Interface mutations in a minibinder against a MaoC-like domain-containing protein

A tyrosine with arginines close by marks the binding site on this MaoC-like domain-containing protein from Lachnospiraceae, offering a ring to pack against and a hydroxyl to hydrogen-bond with. The binder is a 68-residue miniprotein with two helices joined by an acidic loop. All structures and effects described here are computed predictions, and none has been checked by experiment.

Target sequence: MMQIIHAACAHDQHTFDGWVIGKAFYGRYDDPEPVSFETRTQRMRQGYARLSSKGYDKERNLVQDLVLVLVDPSCVNGVTRRDTYTDVFPGRPMHGLTFPSEGLKRFLRDSGDTNPIHHGKQAVVPGLWILERLQGIWQCEAAQAADTDPDDHGLPLGFHIRFFHPVRTGQTVQLVCTENAITGVCGGLIYFHLQVNKL

Starting binder sequence: SRRERAFRDFLQEVKDLLEDFFGDDEWSSDDDEGDDSPEGDFRRWLRRQMMYLVRNLIRYHLRKFLAQ

Here is the predicted structure of the unmutated complex.
């Protein structure tokens, strides 16, 4: 996963400085790690862009896909209301998710993400770091559920995440999960929602 | 005319933006309409939150079109 994140972050570097991820898709189609990448800005508009990165194995099979919809916050003042969800949250609580500065530094180094919003005392947590963390949690729980079939990889999988509020370092985000979704909550606000589907 | 082309460009931009945010993925309106459960209510609420973002982007593009 980190290799395709790095490919996406290296594409048109600095063009999207100050922008945030509105939504992302990560497709894992097969087990091999990609060895080559094709990354494109598929759409570039005032205030948003769509970026696609495709990862191929050594035989040129498509094995991973990463799609980002990036948003300029200056174009979308009041992007989401700061309303709390007042009905019963669907799902069970999990442990809280934290974003320590050492982990952030490691992610920025490994991803090549140069976006200036990820620096400072209350840095914005990279959305792709959140996605990587949640994908790891999901895979760990899926492996426990399929412990009797070592050849069942559960692929192909699609990971769809939407971001509603920027997460900042120092926050603890409570995770609430269902059969195929993980929601990040802090202070009664929904910060992100991951949906996981078989493809 | 130039005005007609500008309007068609605006409509195409709105169409592309809606496709990028709400295309044929897991949050289609057909999946949500018949589901009265708490999960269905939550998905409709989430879609509404994303629509606020999209509405602000559409409004930004509309202002740009009208300033021409």
């Amino acid at each position: 996963m980190m290799q395709i994140i790095h490919a996406a972050c290296a594409h048109d570097q600095h063009t999207f400085d100050g922008w945030v991820i509105g939504k992302a898709f990560y497709g894992r189609y097969d087990d091999p790690e990609p060895v080559s990448f094709e990354t494109r800005t598929q759409r570039m508009r005032q205030g948003y862009a769509r970026l696609s990165s495709k990862g191929y194995d050594k035989e040129r099979n498509l094995v991973q896909d990463l799609v980002l919809v990036l948003v300029d916050p200056s174009c979308v003042n009041g992007v989401t209301r700061r309303d709390t969800y007042t009905d019963v949250f669907p799902g069970r609580p999990m442990h809280g998710l934290t974003f320590p500065s050492e982990g952030l530094k490691r992610f920025l180094r490994d991803s090549g993400d140069t976006n200036p919003i990820h620096h400072g005392k209350q840095a914005v947590v990279p959305g792709l770091w959140i996605l990587e963390r949640l994908q790891g949690i999901w895979q760990c729980e899926a492996a426990q559920a399929a412990d009797t079939d070592p050849d069942d990889h559960g692929l192909p999988l699609g990971f769809h995440i939407r971001f509603f509020h920027p997460v900042r370092t120092g926050q603890t985000v409570q995770l609430v999960c269902t059969e195929n979704a993980i929601t990040g909550v802090c202070g009664g606000l929904i910060y992100f929602h991951l949906q996981v589907n078989k493809l | 005319s130039r005005r007609e082309r500008a309007f068609r460009d605006f409509l195409q931009e709105v169409k592309d933006l809606l496709e990028d945010f709400f295309g044929d993925d897991e949050w289609s309106s057909d999946d949500d309409e018949g589901d009265d459960s708490p999960e269905g209510d939550f998905r409709r609420w989430l879609r509404r939150q994303m629509m606020y973002l999209v509405r602000n982007l559409i409004r930004y593009h509309l202002r740009k079109f009208l300033a021409q």

The tyrosine is target Y48, and L17 and D20 of the binder's first helix rest on it. Acidic side chains on that helix pair with target R43, R45 and R50. The binder's loop passes target R162, and its second helix runs from target P90 and Y85 across F164 to V76 and Q46. Each candidate is compared with the reference, meaning the best design so far, initially the starting sequence. All mutations are in the binder.

1. With F42Y and L57K, the candidate is predicted to bind far worse and is set aside. In the reference, binder F42 lies among target Y85, F89, P90 and I190, and binder L57 against target G47 and V76. The candidate has no reliable pose. Burying a hydroxyl or a charge in these largely nonpolar patches is probably costly, but the two effects cannot be separated.

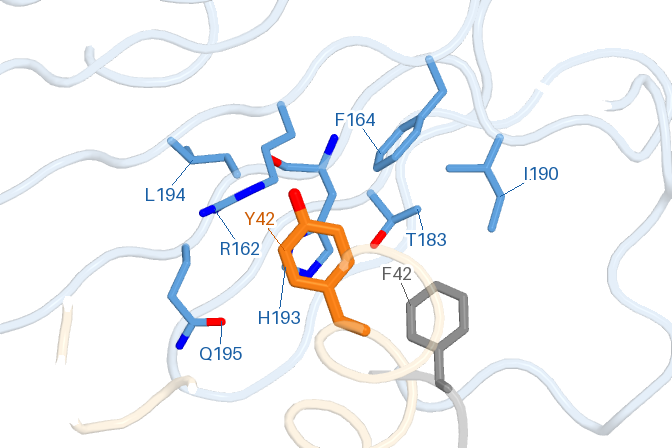
F42Y laid onto the reference pose near target F164, T183, I190 and H193, with the old side chain gray, the new one orange and target residues blue. These views use one predicted model apiece and draw its polar contacts as dashes; some don't hold up in repeat predictions, and the text doesn't count them.

2. D41R and W45H raise predicted affinity, and both enter the reference. On the second helix, D41 only grazes target Y85, whereas arginine forms a salt bridge with target D87. Histidine keeps the tryptophan's packing against target Y85 but gives up I190. Charge complementarity with this target loop is a plausible explanation, although neither mutation is tested alone.

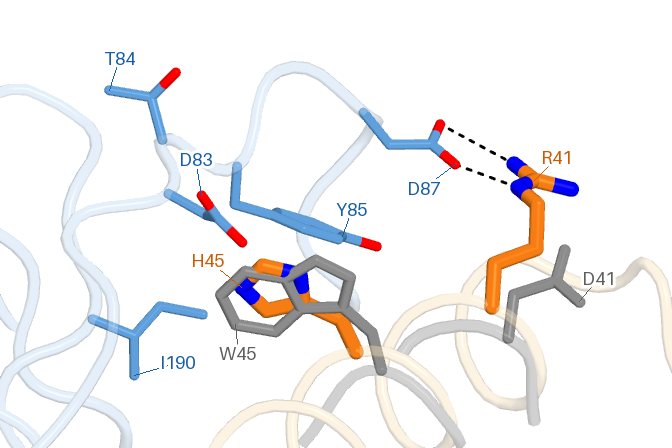
W45H and D41R beside target D83, Y85, D87 and I190.

3. L17I and L46M leave computed binding about the same, so neither is kept. Isoleucine still rests on target Y48, though the backbone hydrogen bond to that tyrosine shifts to binder D16. Methionine retains target F164 and H193 and loses I190. Both exchanges preserve hydrophobic character, which may explain why they are tolerated.

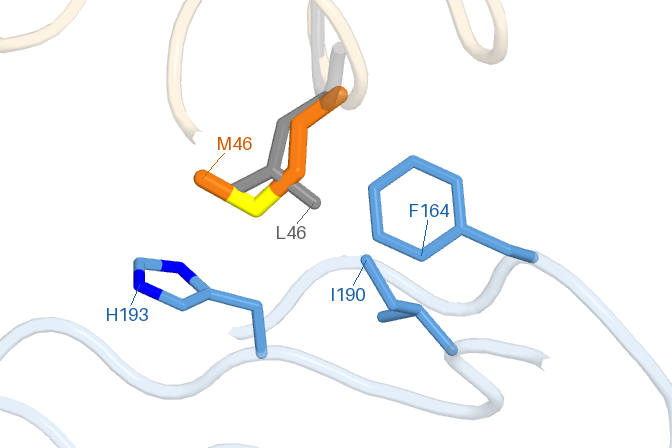
L46M with target F164, I190 and H193.

4. The predicted effect of E13D, F42L and L46M is positive, and all three are carried forward. E13 only packs against target R45, while the shorter aspartate forms a salt bridge with it. Leucine keeps target Y85, F89 and P90 but no longer reaches T183, I190 or H193, and methionine again lies on target F164 and H193. The new ion pair may outweigh the lost packing, but no single mutation can be credited.

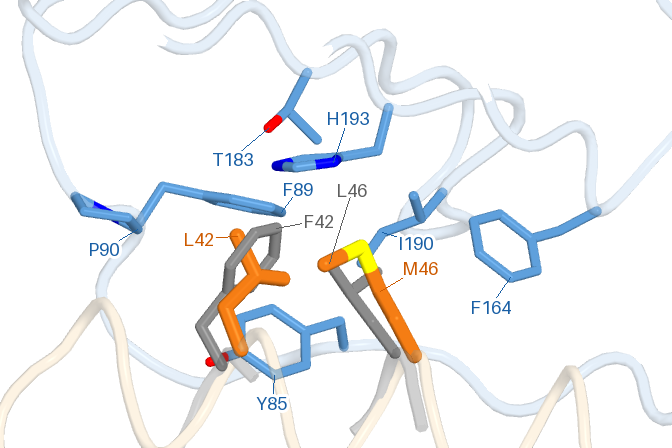
F42L and L46M among target Y85, F89, P90, F164 and H193.

5. L17M with D20G sends computed binding sharply down, and the reference stands. Binder D20 normally forms salt bridges with target R43 and R50 and a hydrogen bond with target Y48, against which binder L17 also packs. No dependable pose emerges for the candidate. Glycine removes the carboxylate and tends to destabilize helices, making it the likelier cause, though methionine may contribute.

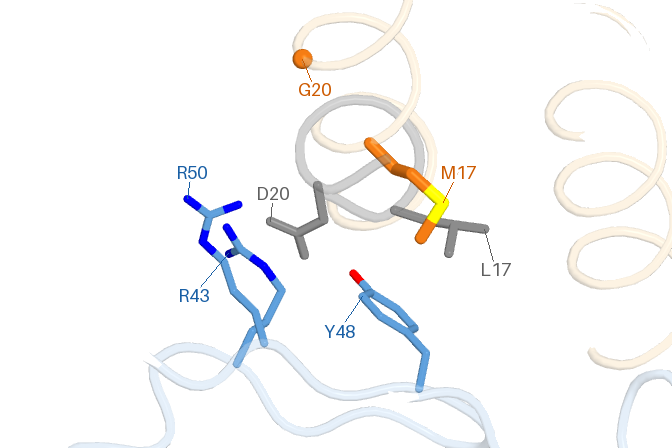
D20G and L17M laid onto the reference pose, with target R43, Y48 and R50.

6. The candidate carrying F21M, Q49I and K64E is predicted to bind much worse and is dropped. In the reference, binder F21 fits against target Y48, V69 and V71, while binder Q49 and K64 touch target F164 and Q46, respectively. The new contacts are unknown because the candidate cannot be placed with confidence. A flexible methionine may substitute poorly for the ring, but the other mutations could also be responsible.

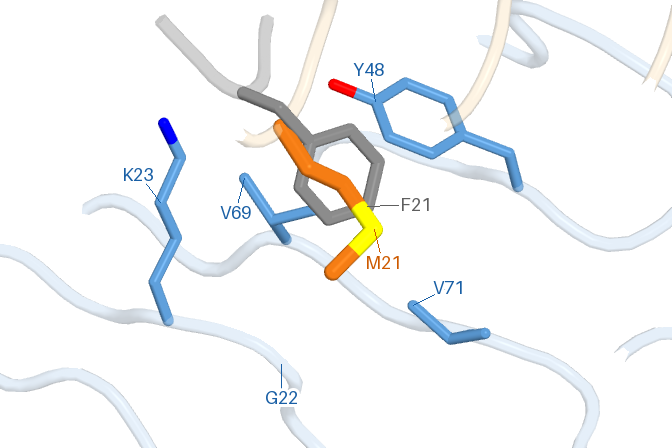
F21M near target K23, Y48, V69 and V71.

7. N56G and H61D have essentially no predicted effect and are not retained. Glycine barely reaches target V76, where the asparagine packed, and aspartate loses the histidine's hydrogen bond to the backbone of target Q46. Elsewhere, binder M46 gains target I190 and binder Q49 gains target D83. Either the lost contacts matter little or these gains offset them.

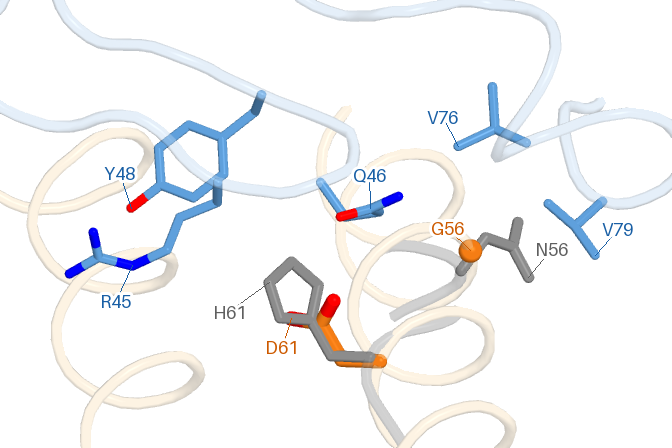
N56G and H61D with target R45, Q46, V76 and V79.

8. After E26F and P38I, predicted affinity is about level, and the reference is unchanged. In the binder's loop, phenylalanine trades a hydrogen bond to target N197 for packing against R162, H193 and Q195. Isoleucine extends the proline's contact with target P90 to V88 and F89. The first helix meanwhile loses interactions with target R43 and K23, perhaps cancelling the added packing.

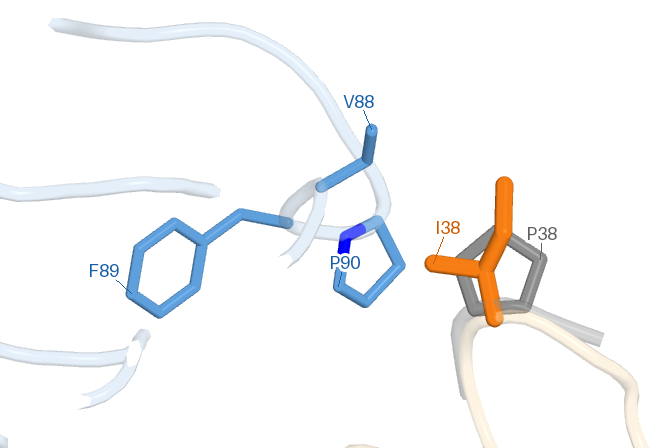
P38I beside target V88, F89 and P90.

9. D16E, L42G and H45Y lower predicted affinity and are not kept. Glutamate preserves the salt bridges to target R43 and R45, and tyrosine adds a hydrogen bond to the backbone of target D83 and contact with I190. Glycine keeps the backbone hydrogen bond to target Y85 but loses all of the leucine's packing against Y85, F89 and P90. That uncovered patch is the most plausible cost.

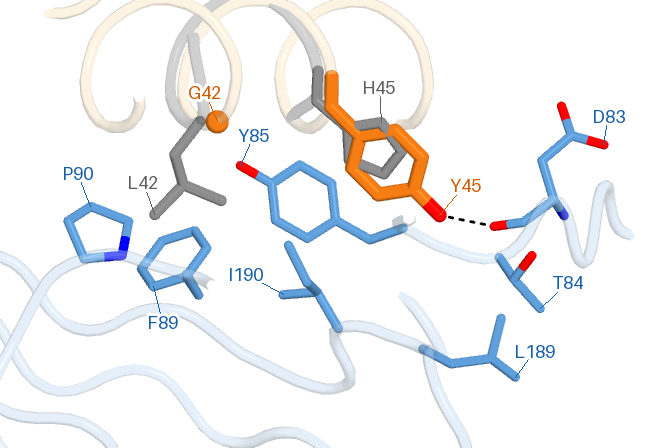
H45Y and L42G with target D83, Y85, F89, P90 and I190.

10. With H45Y, Y60I and H61Q, computed binding hardly moves, and the reference stays. The new tyrosine again bonds to the backbone of target D83 and reaches I190. Isoleucine covers target Q46 and C75 as Y60 did, and glutamine preserves the hydrogen bond to the Q46 backbone. The tolerance of H45Y here suggests that it is not the main liability in candidate 9.

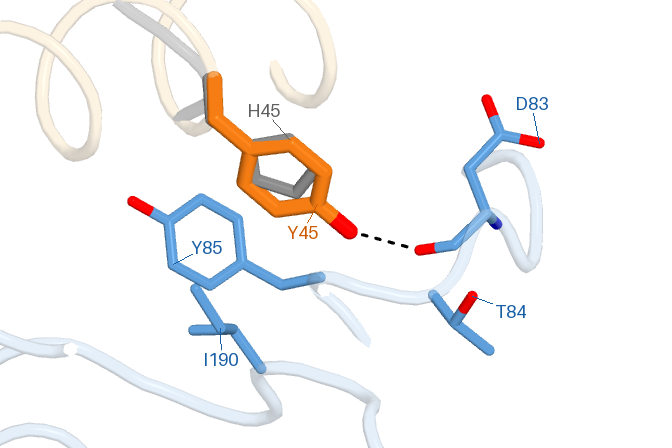
H45Y beside target D83, T84, Y85 and I190.

11. For F22L and R41E, the predicted effect is negative, and both are discarded. Binder position 22 only brushes target K23 with either side chain. Glutamate at 41 replaces the salt bridge to target D87 with a close approach of like charges, and binder M50 loses target F164. Repulsion is a reasonable inference, consistent with candidate 2, in which an acid at this position gives way to arginine.

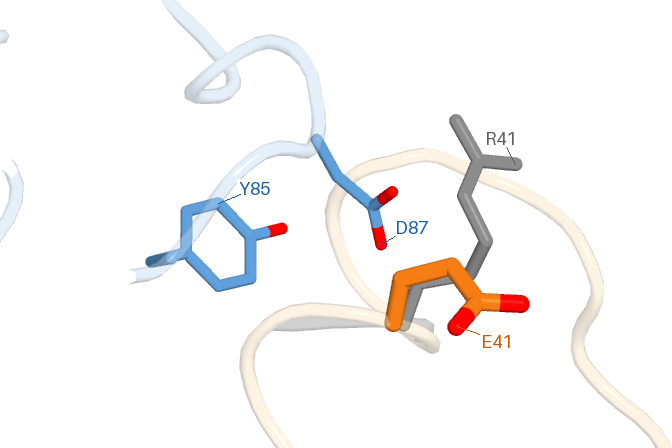
R41E with target Y85 and D87.

12. L42V, M46F and H61Q make predicted affinity fall steeply, so none is adopted. Valine touches target F89 and H193 but loses Y85 and P90, including the backbone hydrogen bond to Y85. Phenylalanine keeps target F164 and exchanges H193 for R162, while glutamine retains the histidine's contacts. Binder E39, R41 and M50 also lose packing, suggesting that the mutations at 42, 46 or both unseat this stretch of helix.

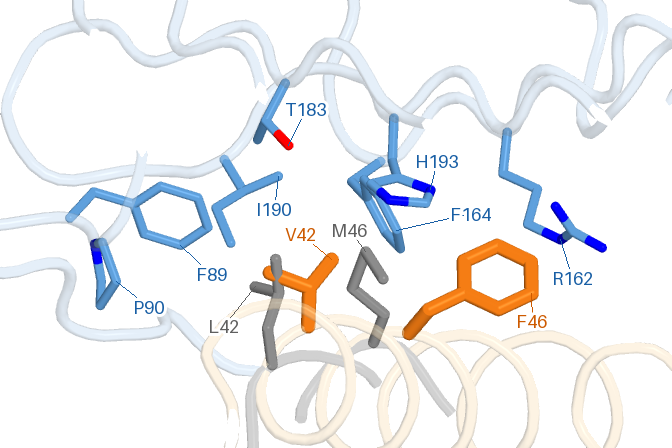
L42V and M46F among target F89, P90, R162, F164 and H193.

13. Combining F21Y with P38F gives a candidate predicted to bind far worse, and the reference holds. Tyrosine keeps target V69 and leans on K23 but leaves Y48 and V71. Phenylalanine at 38 spreads over target Y85, F89 and P90, while binder E39 and L42 lose P90 and L42 loses its backbone hydrogen bond. The hydroxyl may suit the valine patch poorly, and the new ring at 38 may displace its neighbours.

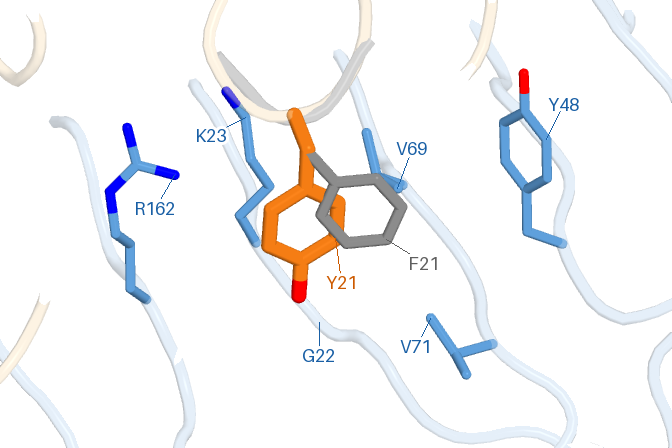
F21Y with target K23, Y48, V69 and V71.

14. With W27Y and H61F, computed binding goes down by a large margin, and neither is kept. W27 in the binder's loop lies against target R162 and F164, and binder H61 bonds to target Q46, but neither replacement holds a steady contact. Since candidate 7 loses the position 61 contacts without a net penalty, the missing tryptophan is the stronger suspect, although phenylalanine could carry its own cost.

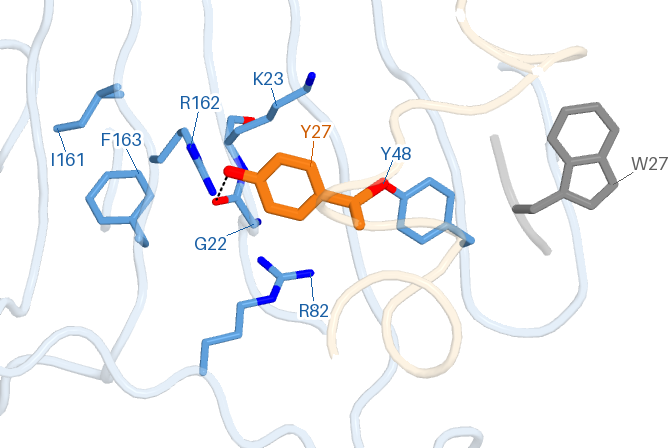
W27Y, with the old binder laid onto the new pose, near target K23, Y48, R82 and R162.

15. L17I and Y60V yield a candidate predicted to bind better, which becomes the reference. Isoleucine keeps the leucine's packing and backbone hydrogen bond with target Y48. Valine retains target Q46 and C75 and adds V76. Nearby, binder N56 trades packing on V76 for hydrogen bonds to the backbone of target N77 and G78. A smaller residue at 60 may let the helix settle against this loop, though its effect is not isolated from L17I.

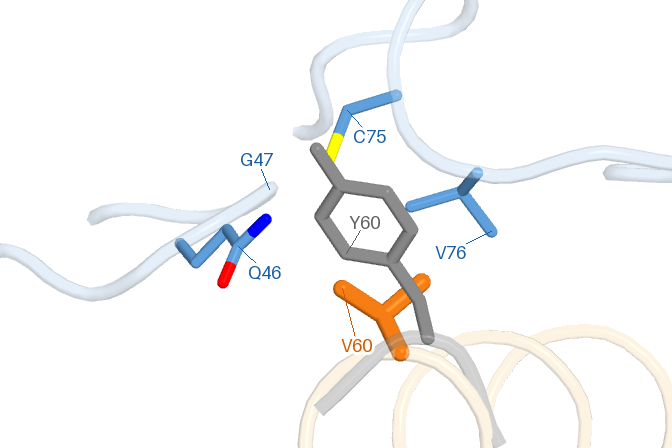
Y60V beside target Q46, G47, C75 and V76.

16. D13K and L42V have a strongly negative predicted effect and are rejected. In the reference, binder D13 pairs with target R45 and binder L42 covers target Y85, F89 and P90. The candidate has no trustworthy pose. Lysine would face a like charge, and the short, β-branched valine may fit poorly, as candidate 12 also suggests.

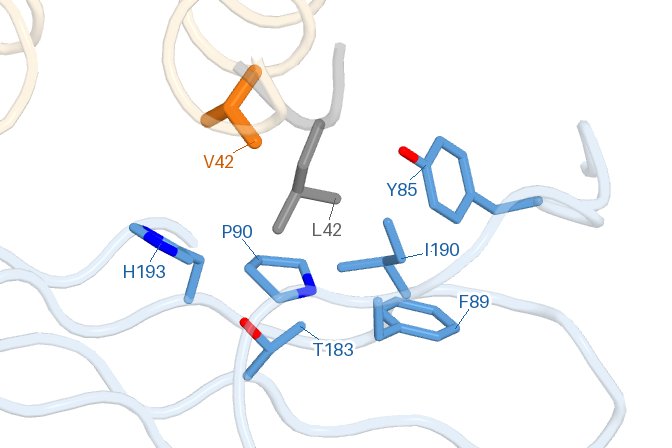
L42V laid onto the reference pose, with target Y85, F89, P90 and I190.

The best design is candidate 15, which carries E13D, L17I, D41R, F42L, W45H, L46M and Y60V. It is predicted to bind far better than the starting sequence, and its interface is modelled with confidence.

Final binder sequence: SRRERAFRDFLQDVKDILEDFFGDDEWSSDDDEGDDSPEGRLRRHMRRQMMYLVRNLIRVHLRKFLAQ

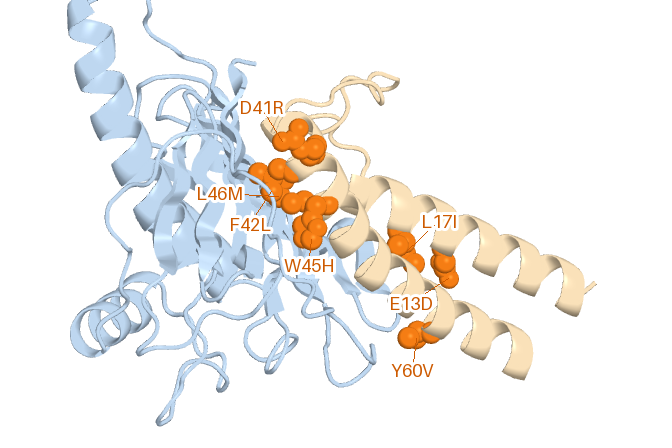
The final complex, with the target pale blue, the binder pale orange and side chains that differ from the start as orange spheres.

Because every candidate combines mutations, preferences at single positions remain inferences. The predictions favor matched charges: acids at binder positions 13, 16 and 20 facing target R43, R45 and R50, and arginine at 41 facing target D87. They also favor phenylalanine at 21 against target V69 and V71, tryptophan at 27 against target R162 and F164, and leucine at 42 against target Y85, F89 and P90. Leucine or isoleucine at 17 suits target Y48, leucine or methionine at 46 suits target F164 and H193, and histidine or tyrosine at 45 suits target Y85. Valine is favored at 60, beside target C75 and V76, while binder positions 26 and 56 appear more tolerant.

The predictions argue against a positive charge at binder position 13, a negative charge at 41, glycine at 20, and glycine or valine at 42. Tyrosine at 21, 27 or 42 and phenylalanine at 38, 46 or 61 occur only in candidates with much lower predicted affinity, so an aromatic ring is no assurance of a fit, even on the nonpolar parts of this site.